# Exploring a minibinder for the spore protein Tlp

The target is the small, acid-soluble spore protein Tlp from Geobacillus thermodenitrificans.

Target sequence: MPRPKPDDRSDNVEKLQDMVQNTIENIEKAEETMQFASPEERERIREKNRRREEAIAAMRAEIKDEAAAREHGYQ

Starting binder sequence: SRKEVLKMIDKIDFKKLTEEEAEKIAKEVAEEIVKGKSINEAYEILREAYEKIVKESKKKKLSPDQVLATIDLLMHLLQYVRKAYQ

Folding the sequences together gives this model.
Amino acid sequence: MPRPKPDDRSDNVEKLQDMVQNTIENIEKAEETMQFASPEERERIREKNRRREEAIAAMRAEIKDEAAAREHGYQ
Amino acid sequence: SRKEVLKMIDKIDFKKLTEEEAEKIAKEVAEEIVKGKSINEAYEILREAYEKIVKESKKKKLSPDQVLATIDLLMHLLQYVRKAYQ
Repeated sequence: MPRPKPDDRSDNVEKLQDMVQNTIENIEKAEETMQFASPEERERIREKNRRREEAIAAMRAEIKDEAAAREHGYQ
Repeated sequence: SRKEVLKMIDKIDFKKLTEEEAEKIAKEVAEEIVKGKSINEAYEILREAYEKIVKESKKKKLSPDQVLATIDLLMHLLQYVRKAYQ
């Protein structure tokens, strides 16, 4: 008796959460390896992680927009 | 210890989590992660903590604000662990 989940706006927030989690995990893994990396590799990792943090900020902003839309009945 | 970290995560009420509580909890959990641990061991425990936080947060349907607080918890946790080994 399976019940497929509805495809709606709550899926967007859940997808964004999953994407943020994956991005944070990648930052974490990269920082773990950075401790043993050459200075050149460390700088490459820092730059990639900087871009990852920018992506997280953008995804957080999308979630904030969704929160505001729901609070105001905004569609 | 690793076991203590996982117990602390089990106690989090994600439906009531706020940005301020997320930062406080992240600091407490990070302190337990790093206590008496090498950098490698701490980051392994941090990864397990992340997986558990996300898993537990998904057991209930969270509002966007509750999801944001959960993300704050994850980011603060990384920041505090990172700071401990600088």

Every structure and binding effect described here is predicted by computation rather than measured.

## 1. E44R + V54Y + L78D

In the starting binder, Glu44 sits near the target's like-charged Glu32, Val54 rests on its Gln21, and Leu78 on its Ile27. May I ask whether these replacements are bad news for predicted binding?

Prediction: No, neither good nor bad, and the start remains the working design. Binder Tyr54 adds a hydrogen bond to target Asp18, Arg44 finds no steady partner, and Asp78 only grazes target Ile27. The tyrosine's added reach may offset the lost hydrophobic packing.

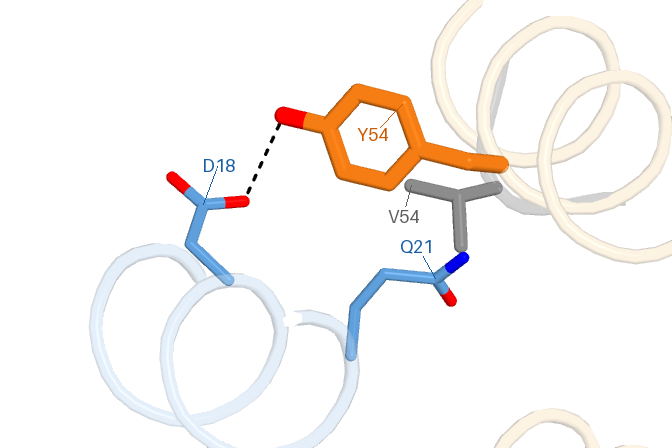
V54Y beside target Asp18 and Gln21, with the old side chain gray, the new one orange and target residues blue. These views use one predicted model apiece and draw its polar contacts as dashes; the text follows the consensus of the predictions, so the two can differ.

## 2. Y43I

Tyr43, on the binder's third helix, lies against target Glu28, Glu31 and Glu32 and hydrogen-bonds to Glu31. Is modelled binding lost with Y43I?

Prediction: Yes, it declines sharply, and the mutant is dropped. It cannot be placed on the target with confidence, so its contacts are unknown. A likely reason is that isoleucine offers these three carboxylates no polar partner.

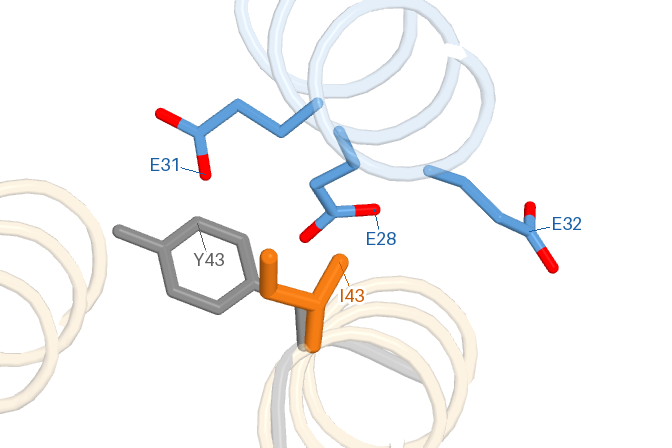
Y43I near target Glu28, Glu31 and Glu32, with the old binder laid onto the new pose.

## 3. Y43H + D65E

Binder Tyr43 faces that same glutamate cluster, while Asp65, on the fourth helix, just brushes target Ala67. Quick check on Y43H + D65E: gain, loss or wash?

Prediction: A large gain, and this becomes the working design. Binder His43 hydrogen-bonds to target Glu28 instead of Glu31 and keeps contact with Glu32, while binder Glu65 settles against target Ala67. The smaller polar ring may fit the acidic patch better, though this mutant alone cannot separate the two replacements.

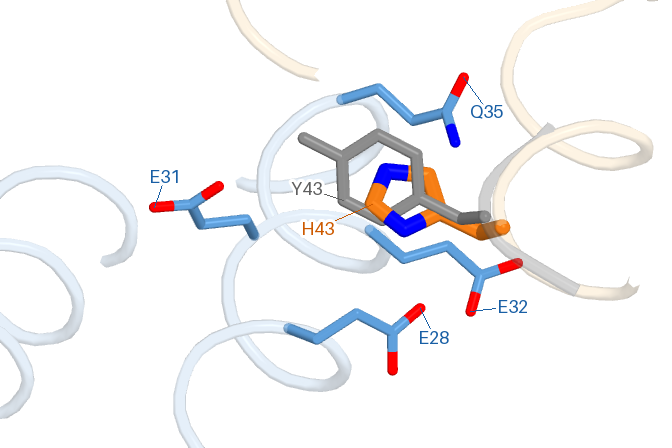
Y43H among target Glu28, Glu31, Glu32 and Gln35.

## 4. L68D

Leu68, on the binder's fourth helix, lies across target Arg60, Ile63 and Lys64. Is the L68D mutant expected to bind less well than the working design?

Prediction: No, about as well, and leucine stays. Binder Asp68 trades that packing for a salt bridge to target Arg60, and binder Lys58 gains one to target Glu14. Charge pairing seems to make up for the lost nonpolar contact.

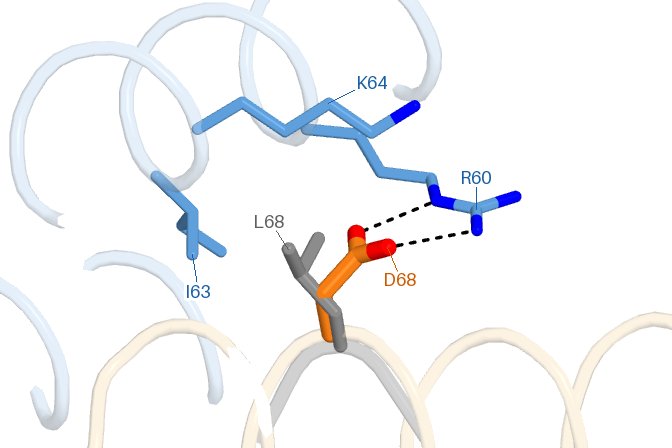
L68D beside target Arg60, Ile63 and Lys64.

## 5. K58R + L74Q

Binder Lys58 forms a salt bridge with target Asp18, and binder Leu74 touches target Gln21 and Ile24. Would K58R + L74Q be bad news for computed binding?

Prediction: No, it makes little difference, and neither is kept. Binder Arg58 preserves the bridge, and both new side chains hydrogen-bond to target Gln21. Position 74 lets go of target Ile24, however, and binder Ser57 loses its bond to target Gln17, so the changes may cancel.

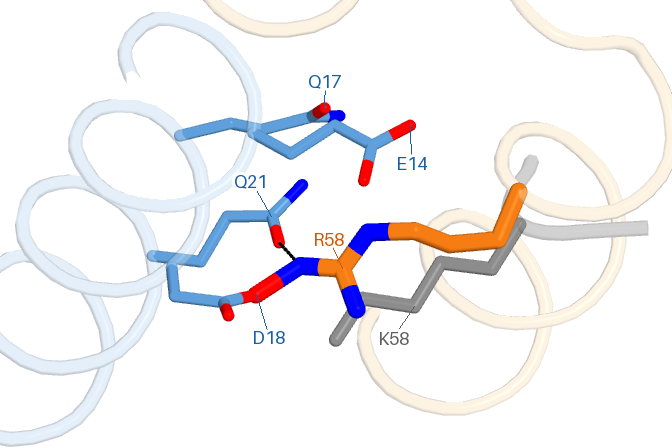
K58R with target Glu14, Gln17, Asp18 and Gln21.

## 6. H43Y

Binder His43 hydrogen-bonds to target Glu28 and touches Glu32. This mutant restores tyrosine while keeping the binder's Glu65. Is predicted binding lost with H43Y?

Prediction: Yes, it falls steeply, so histidine stays. The tyrosine bonds to target Glu31 again, and binder Glu51 ends up near the like-charged target Glu25. This reversal isolates position 43 and suggests that histidine supplies much of the gain in mutant 3.

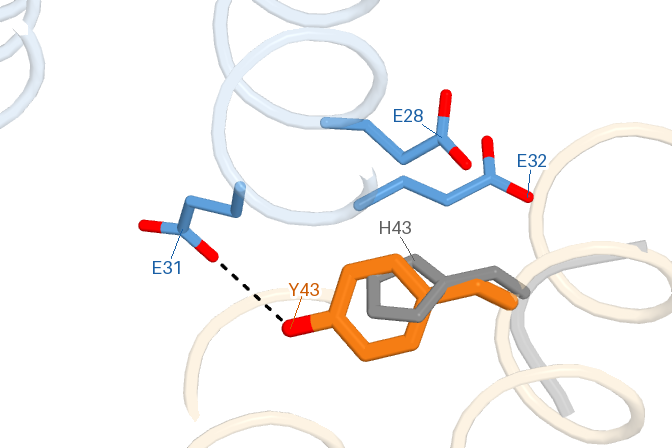
H43Y against target Glu28, Glu31 and Glu32.

## 7. I71L

Ile71, on the binder's fourth helix, contacts target Val20 and Arg60. A quick check on I71L: gain, loss or wash?

Prediction: A slight gain, and Leu71 joins the working design. It keeps target Val20 but leaves Arg60, and binder Ser57 loses its bond to target Gln17. The contacts do not explain the improvement; leucine's greater preference for helices may contribute.

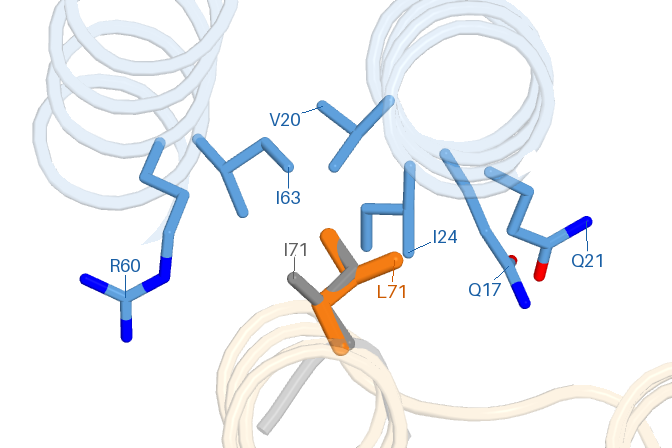
I71L among target residues including Val20, Gln21 and Arg60.

## 8. E19A + I39H + K61H

Glu19, on the binder's second helix, forms a salt bridge with target Arg60. Binder Ile39 and loop residue Lys61 only skim target Gln35 and Ser10, respectively. Is this mutant predicted to bind less well than the working design?

Prediction: Yes, less well, and it is set aside. Binder His39 hydrogen-bonds to target Gln35 while binder Asn40 stops doing so, and Ala19 and His61 make no lasting contact with the target. The missing salt bridge is a plausible cost, but no single replacement can be blamed.

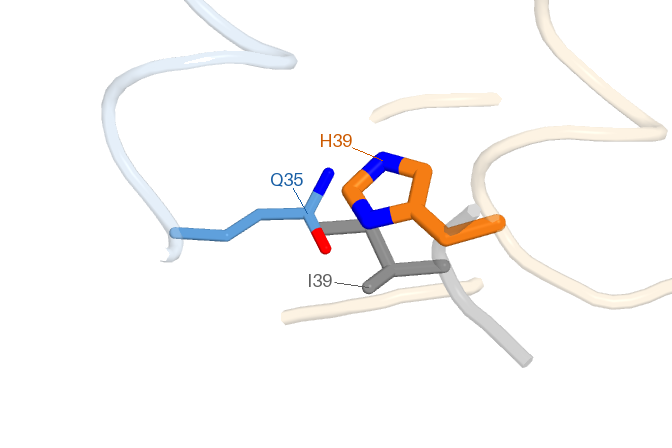
I39H next to target Gln35.

## 9. I39H + V54W + L71M

Binder Ile39 grazes target Gln35, while binder Val54 and Leu71 rest on target Gln21 and Val20, respectively. If I may ask, is this trio bad news for modelled binding?

Prediction: Yes, very bad news, and none is kept. Binder Trp54 reaches target Asp18 and binder Met71 adds target Arg60 and Ile63. Meanwhile, target Glu28 loses its packing with binder His43 and its salt bridge with binder Arg47. The new side chains may together shift the binder away from that glutamate.

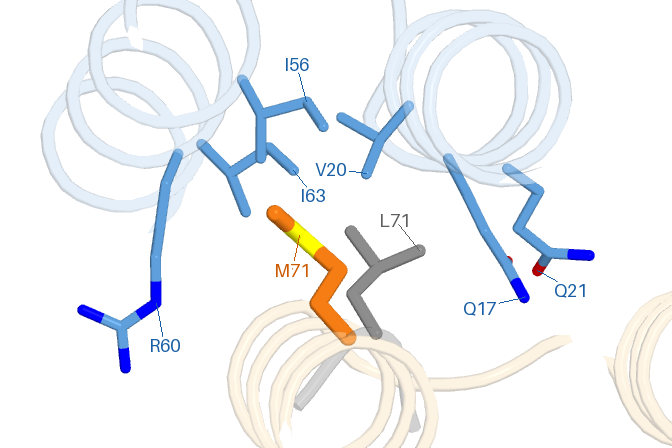
L71M among target residues including Val20, Arg60 and Ile63.

## 10. M75Y + R82N

On the binder's fourth helix, Met75 touches target Ile24 and Ile56, and Arg82 forms salt bridges with target Glu31 and Glu53. Is computed binding lost with M75Y + R82N?

Prediction: No, it is roughly preserved, and the working design stands. Binder Asn82 still touches target Glu31 but forms neither bridge. Binder Tyr75 keeps target Ile24 and hydrogen-bonds to Glu53, perhaps compensating for the departed arginine.

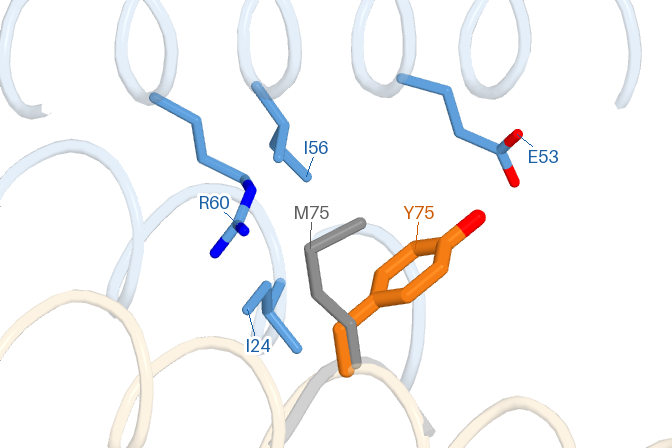
M75Y with target Ile24, Glu53, Ile56 and Arg60.

## 11. N40H

Asn40, early in the binder's third helix, hydrogen-bonds to target Gln35. Is N40H a gain, a loss or a wash?

Prediction: A wash, so asparagine stays. Binder His40 bonds to target Glu32 instead. Swapping one polar partner for another appears to matter little at this edge of the interface.

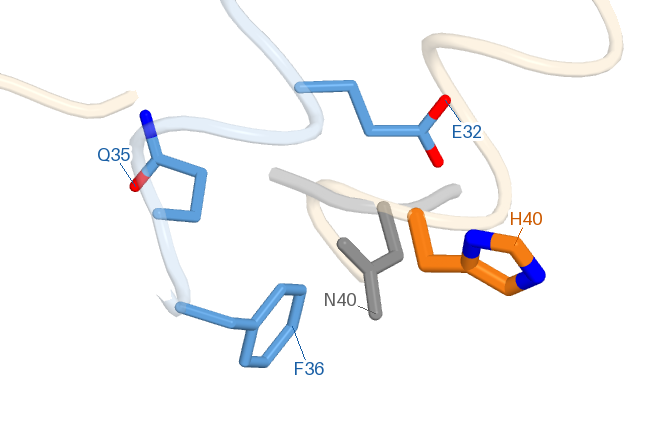
N40H near target Glu32, Gln35 and Phe36.

## 12. H43Y + V67T

Binder His43 bonds to target Glu28, and binder Val67 sits against target Val13 and Gln17. Should we expect H43Y + V67T to bind less well than the working design?

Prediction: Yes, far less well, and it is discarded. Binder Thr67 keeps the valine's partners, but Tyr43 moves its hydrogen bond to target Glu31, and binder Arg47 loses its salt bridges to target Glu28 and Glu32. Mutant 6 makes tyrosine the likelier cause, without clearing threonine.

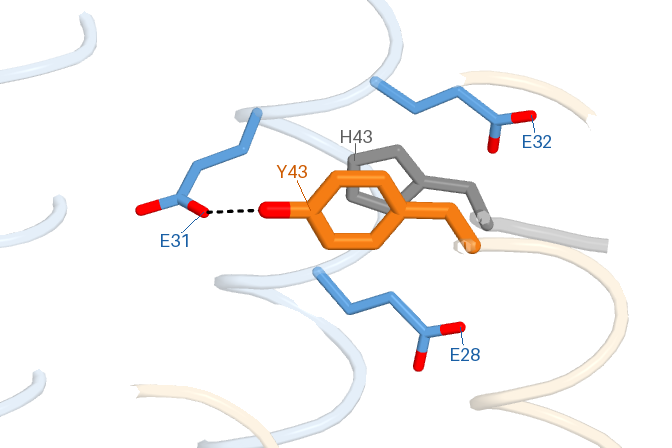
H43Y beside target Glu28, Glu31 and Glu32.

## 13. K24E + E51K + L74E

Binder Lys24 and Glu51 have no steady contact with the target, while Leu74 lies against target Gln21 and Ile24. Might these replacements be bad news for predicted binding?

Prediction: No, they are good news, and all three enter the working design. Binder Glu74 hydrogen-bonds to target Gln21 while retaining Ile24, which the glutamine in mutant 5 gives up. Binder Ser57 also regains its bond to target Gln17. Binder Glu24 and Lys51 have no steady partners, though lysine may suit the acidic surface nearby. The credit cannot be divided among them.

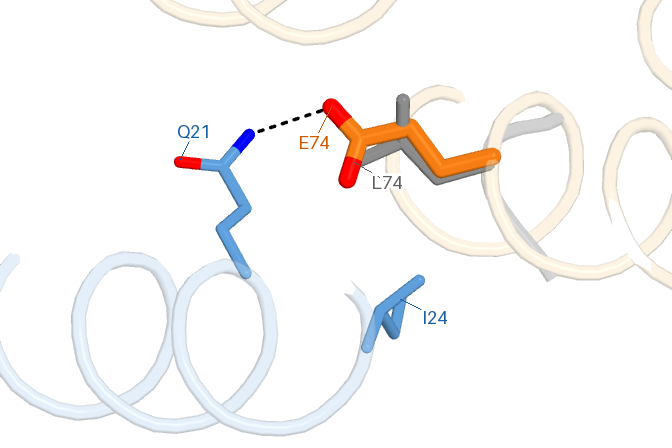
L74E with target Gln21 and Ile24.

## 14. H43Y

In the updated working design, His43 still bonds to target Glu28 and touches Glu32. Is modelled binding lost with H43Y here?

Prediction: Yes, it declines, and histidine is retained. Tyrosine again bonds to target Glu31, and binder Arg47 loses its bridge to target Glu28. The larger ring touches more of the cluster, which suggests that the choice of partner matters more than the extent of contact.

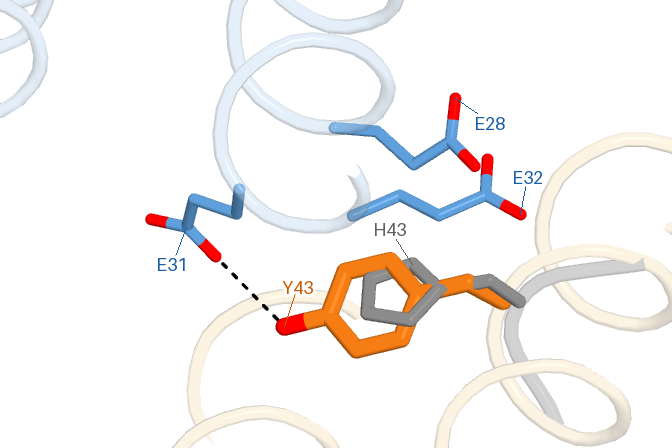
H43Y facing target Glu28, Glu31 and Glu32.

## 15. R82Y

Binder Arg82 pairs its positive charge with target Glu31 and Glu53. Quick check on R82Y: gain, loss or wash?

Prediction: A loss, so arginine stays. Binder Tyr82 hydrogen-bonds to target Glu28 and touches Glu31, but both salt bridges go. Mutant 10 tolerates losing them, possibly because its Tyr75 gives target Glu53 another partner, or because asparagine is easier to accommodate than a ring.

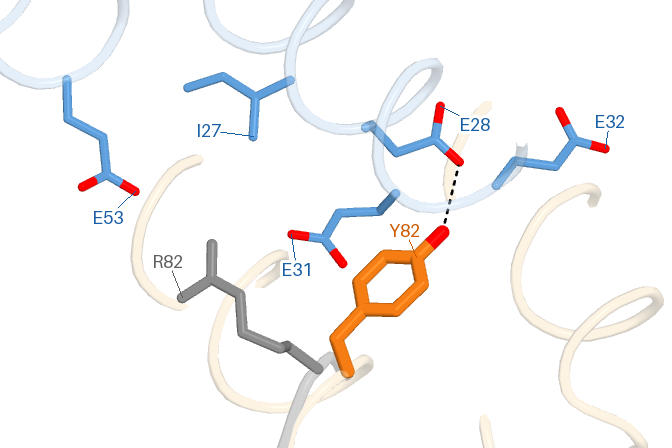
R82Y among target residues including Glu28, Glu31 and Glu53.

## 16. H43K + M75Y

Binder His43 engages target Glu28 and Glu32, and binder Met75 covers target Ile24 and Ile56. Is H43K + M75Y predicted to bind less well than the working design?

Prediction: Yes, far less well, and neither replacement is kept. Binder Lys43 touches only target Glu32, and binder Leu46 and Arg47 lose hold of target Glu28. Binder Tyr75 bonds to target Glu53 but leaves both isoleucines. Positive charge alone seems a poor substitute for histidine, although the tyrosine may share the blame.

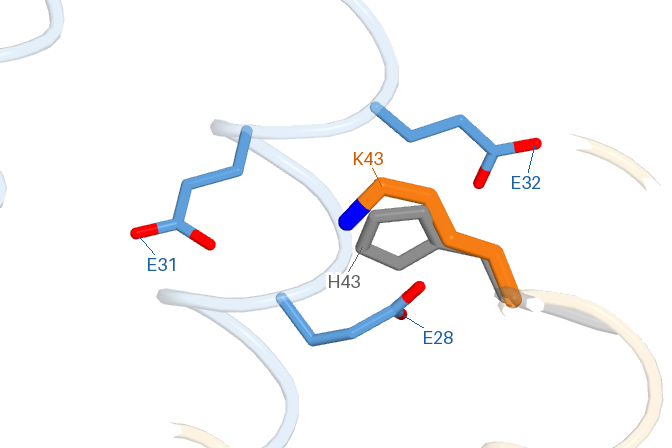
H43K near target Glu28, Glu31 and Glu32.

## What does this target want from a binder?

The best design is mutant 13, predicted to bind far better than the start. It carries K24E + Y43H + E51K + D65E + I71L + L74E.

Final binder sequence: SRKEVLKMIDKIDFKKLTEEEAEEIAKEVAEEIVKGKSINEAHEILREAYKKIVKESKKKKLSPEQVLATLDLEMHLLQYVRKAYQ

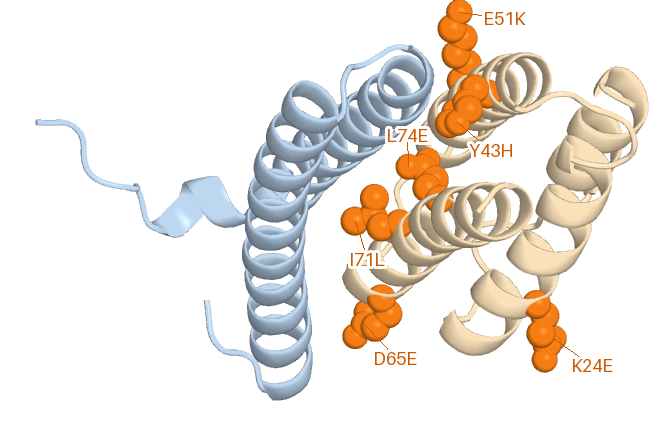
The final complex, with the target pale blue, the binder pale orange and side chains that differ from the start as orange spheres.

The predictions favor a binder whose third and fourth helices meet the target's acidic patch with well-placed polar and basic groups. The clearest preference is histidine at binder position 43, hydrogen-bonded to target Glu28. Alongside it, binder Arg47 pairs with target Glu28 and Glu32, and binder Arg82 with target Glu31 and Glu53.

Along the target's nonpolar stripe of Val13, Val20, Ile24, Ile27 and Ile56, the favored design places its largely hydrophobic Tyr50, Val67, Leu71, Met75 and Leu78, with leucine slightly preferred to isoleucine at 71. Polar links flank the stripe: binder Ser57, Lys58, Asp72 and Glu74 meet target Gln17, Asp18, Arg60 and Gln21, respectively. Binder positions 40 and 68 each tolerate the one alternative tried.

The predictions argue against tyrosine or isoleucine at binder position 43, probably lysine there too, and tyrosine at 82. They also disfavor combinations that add contacts elsewhere while loosening the hold of binder His43 and Arg47 on target Glu28.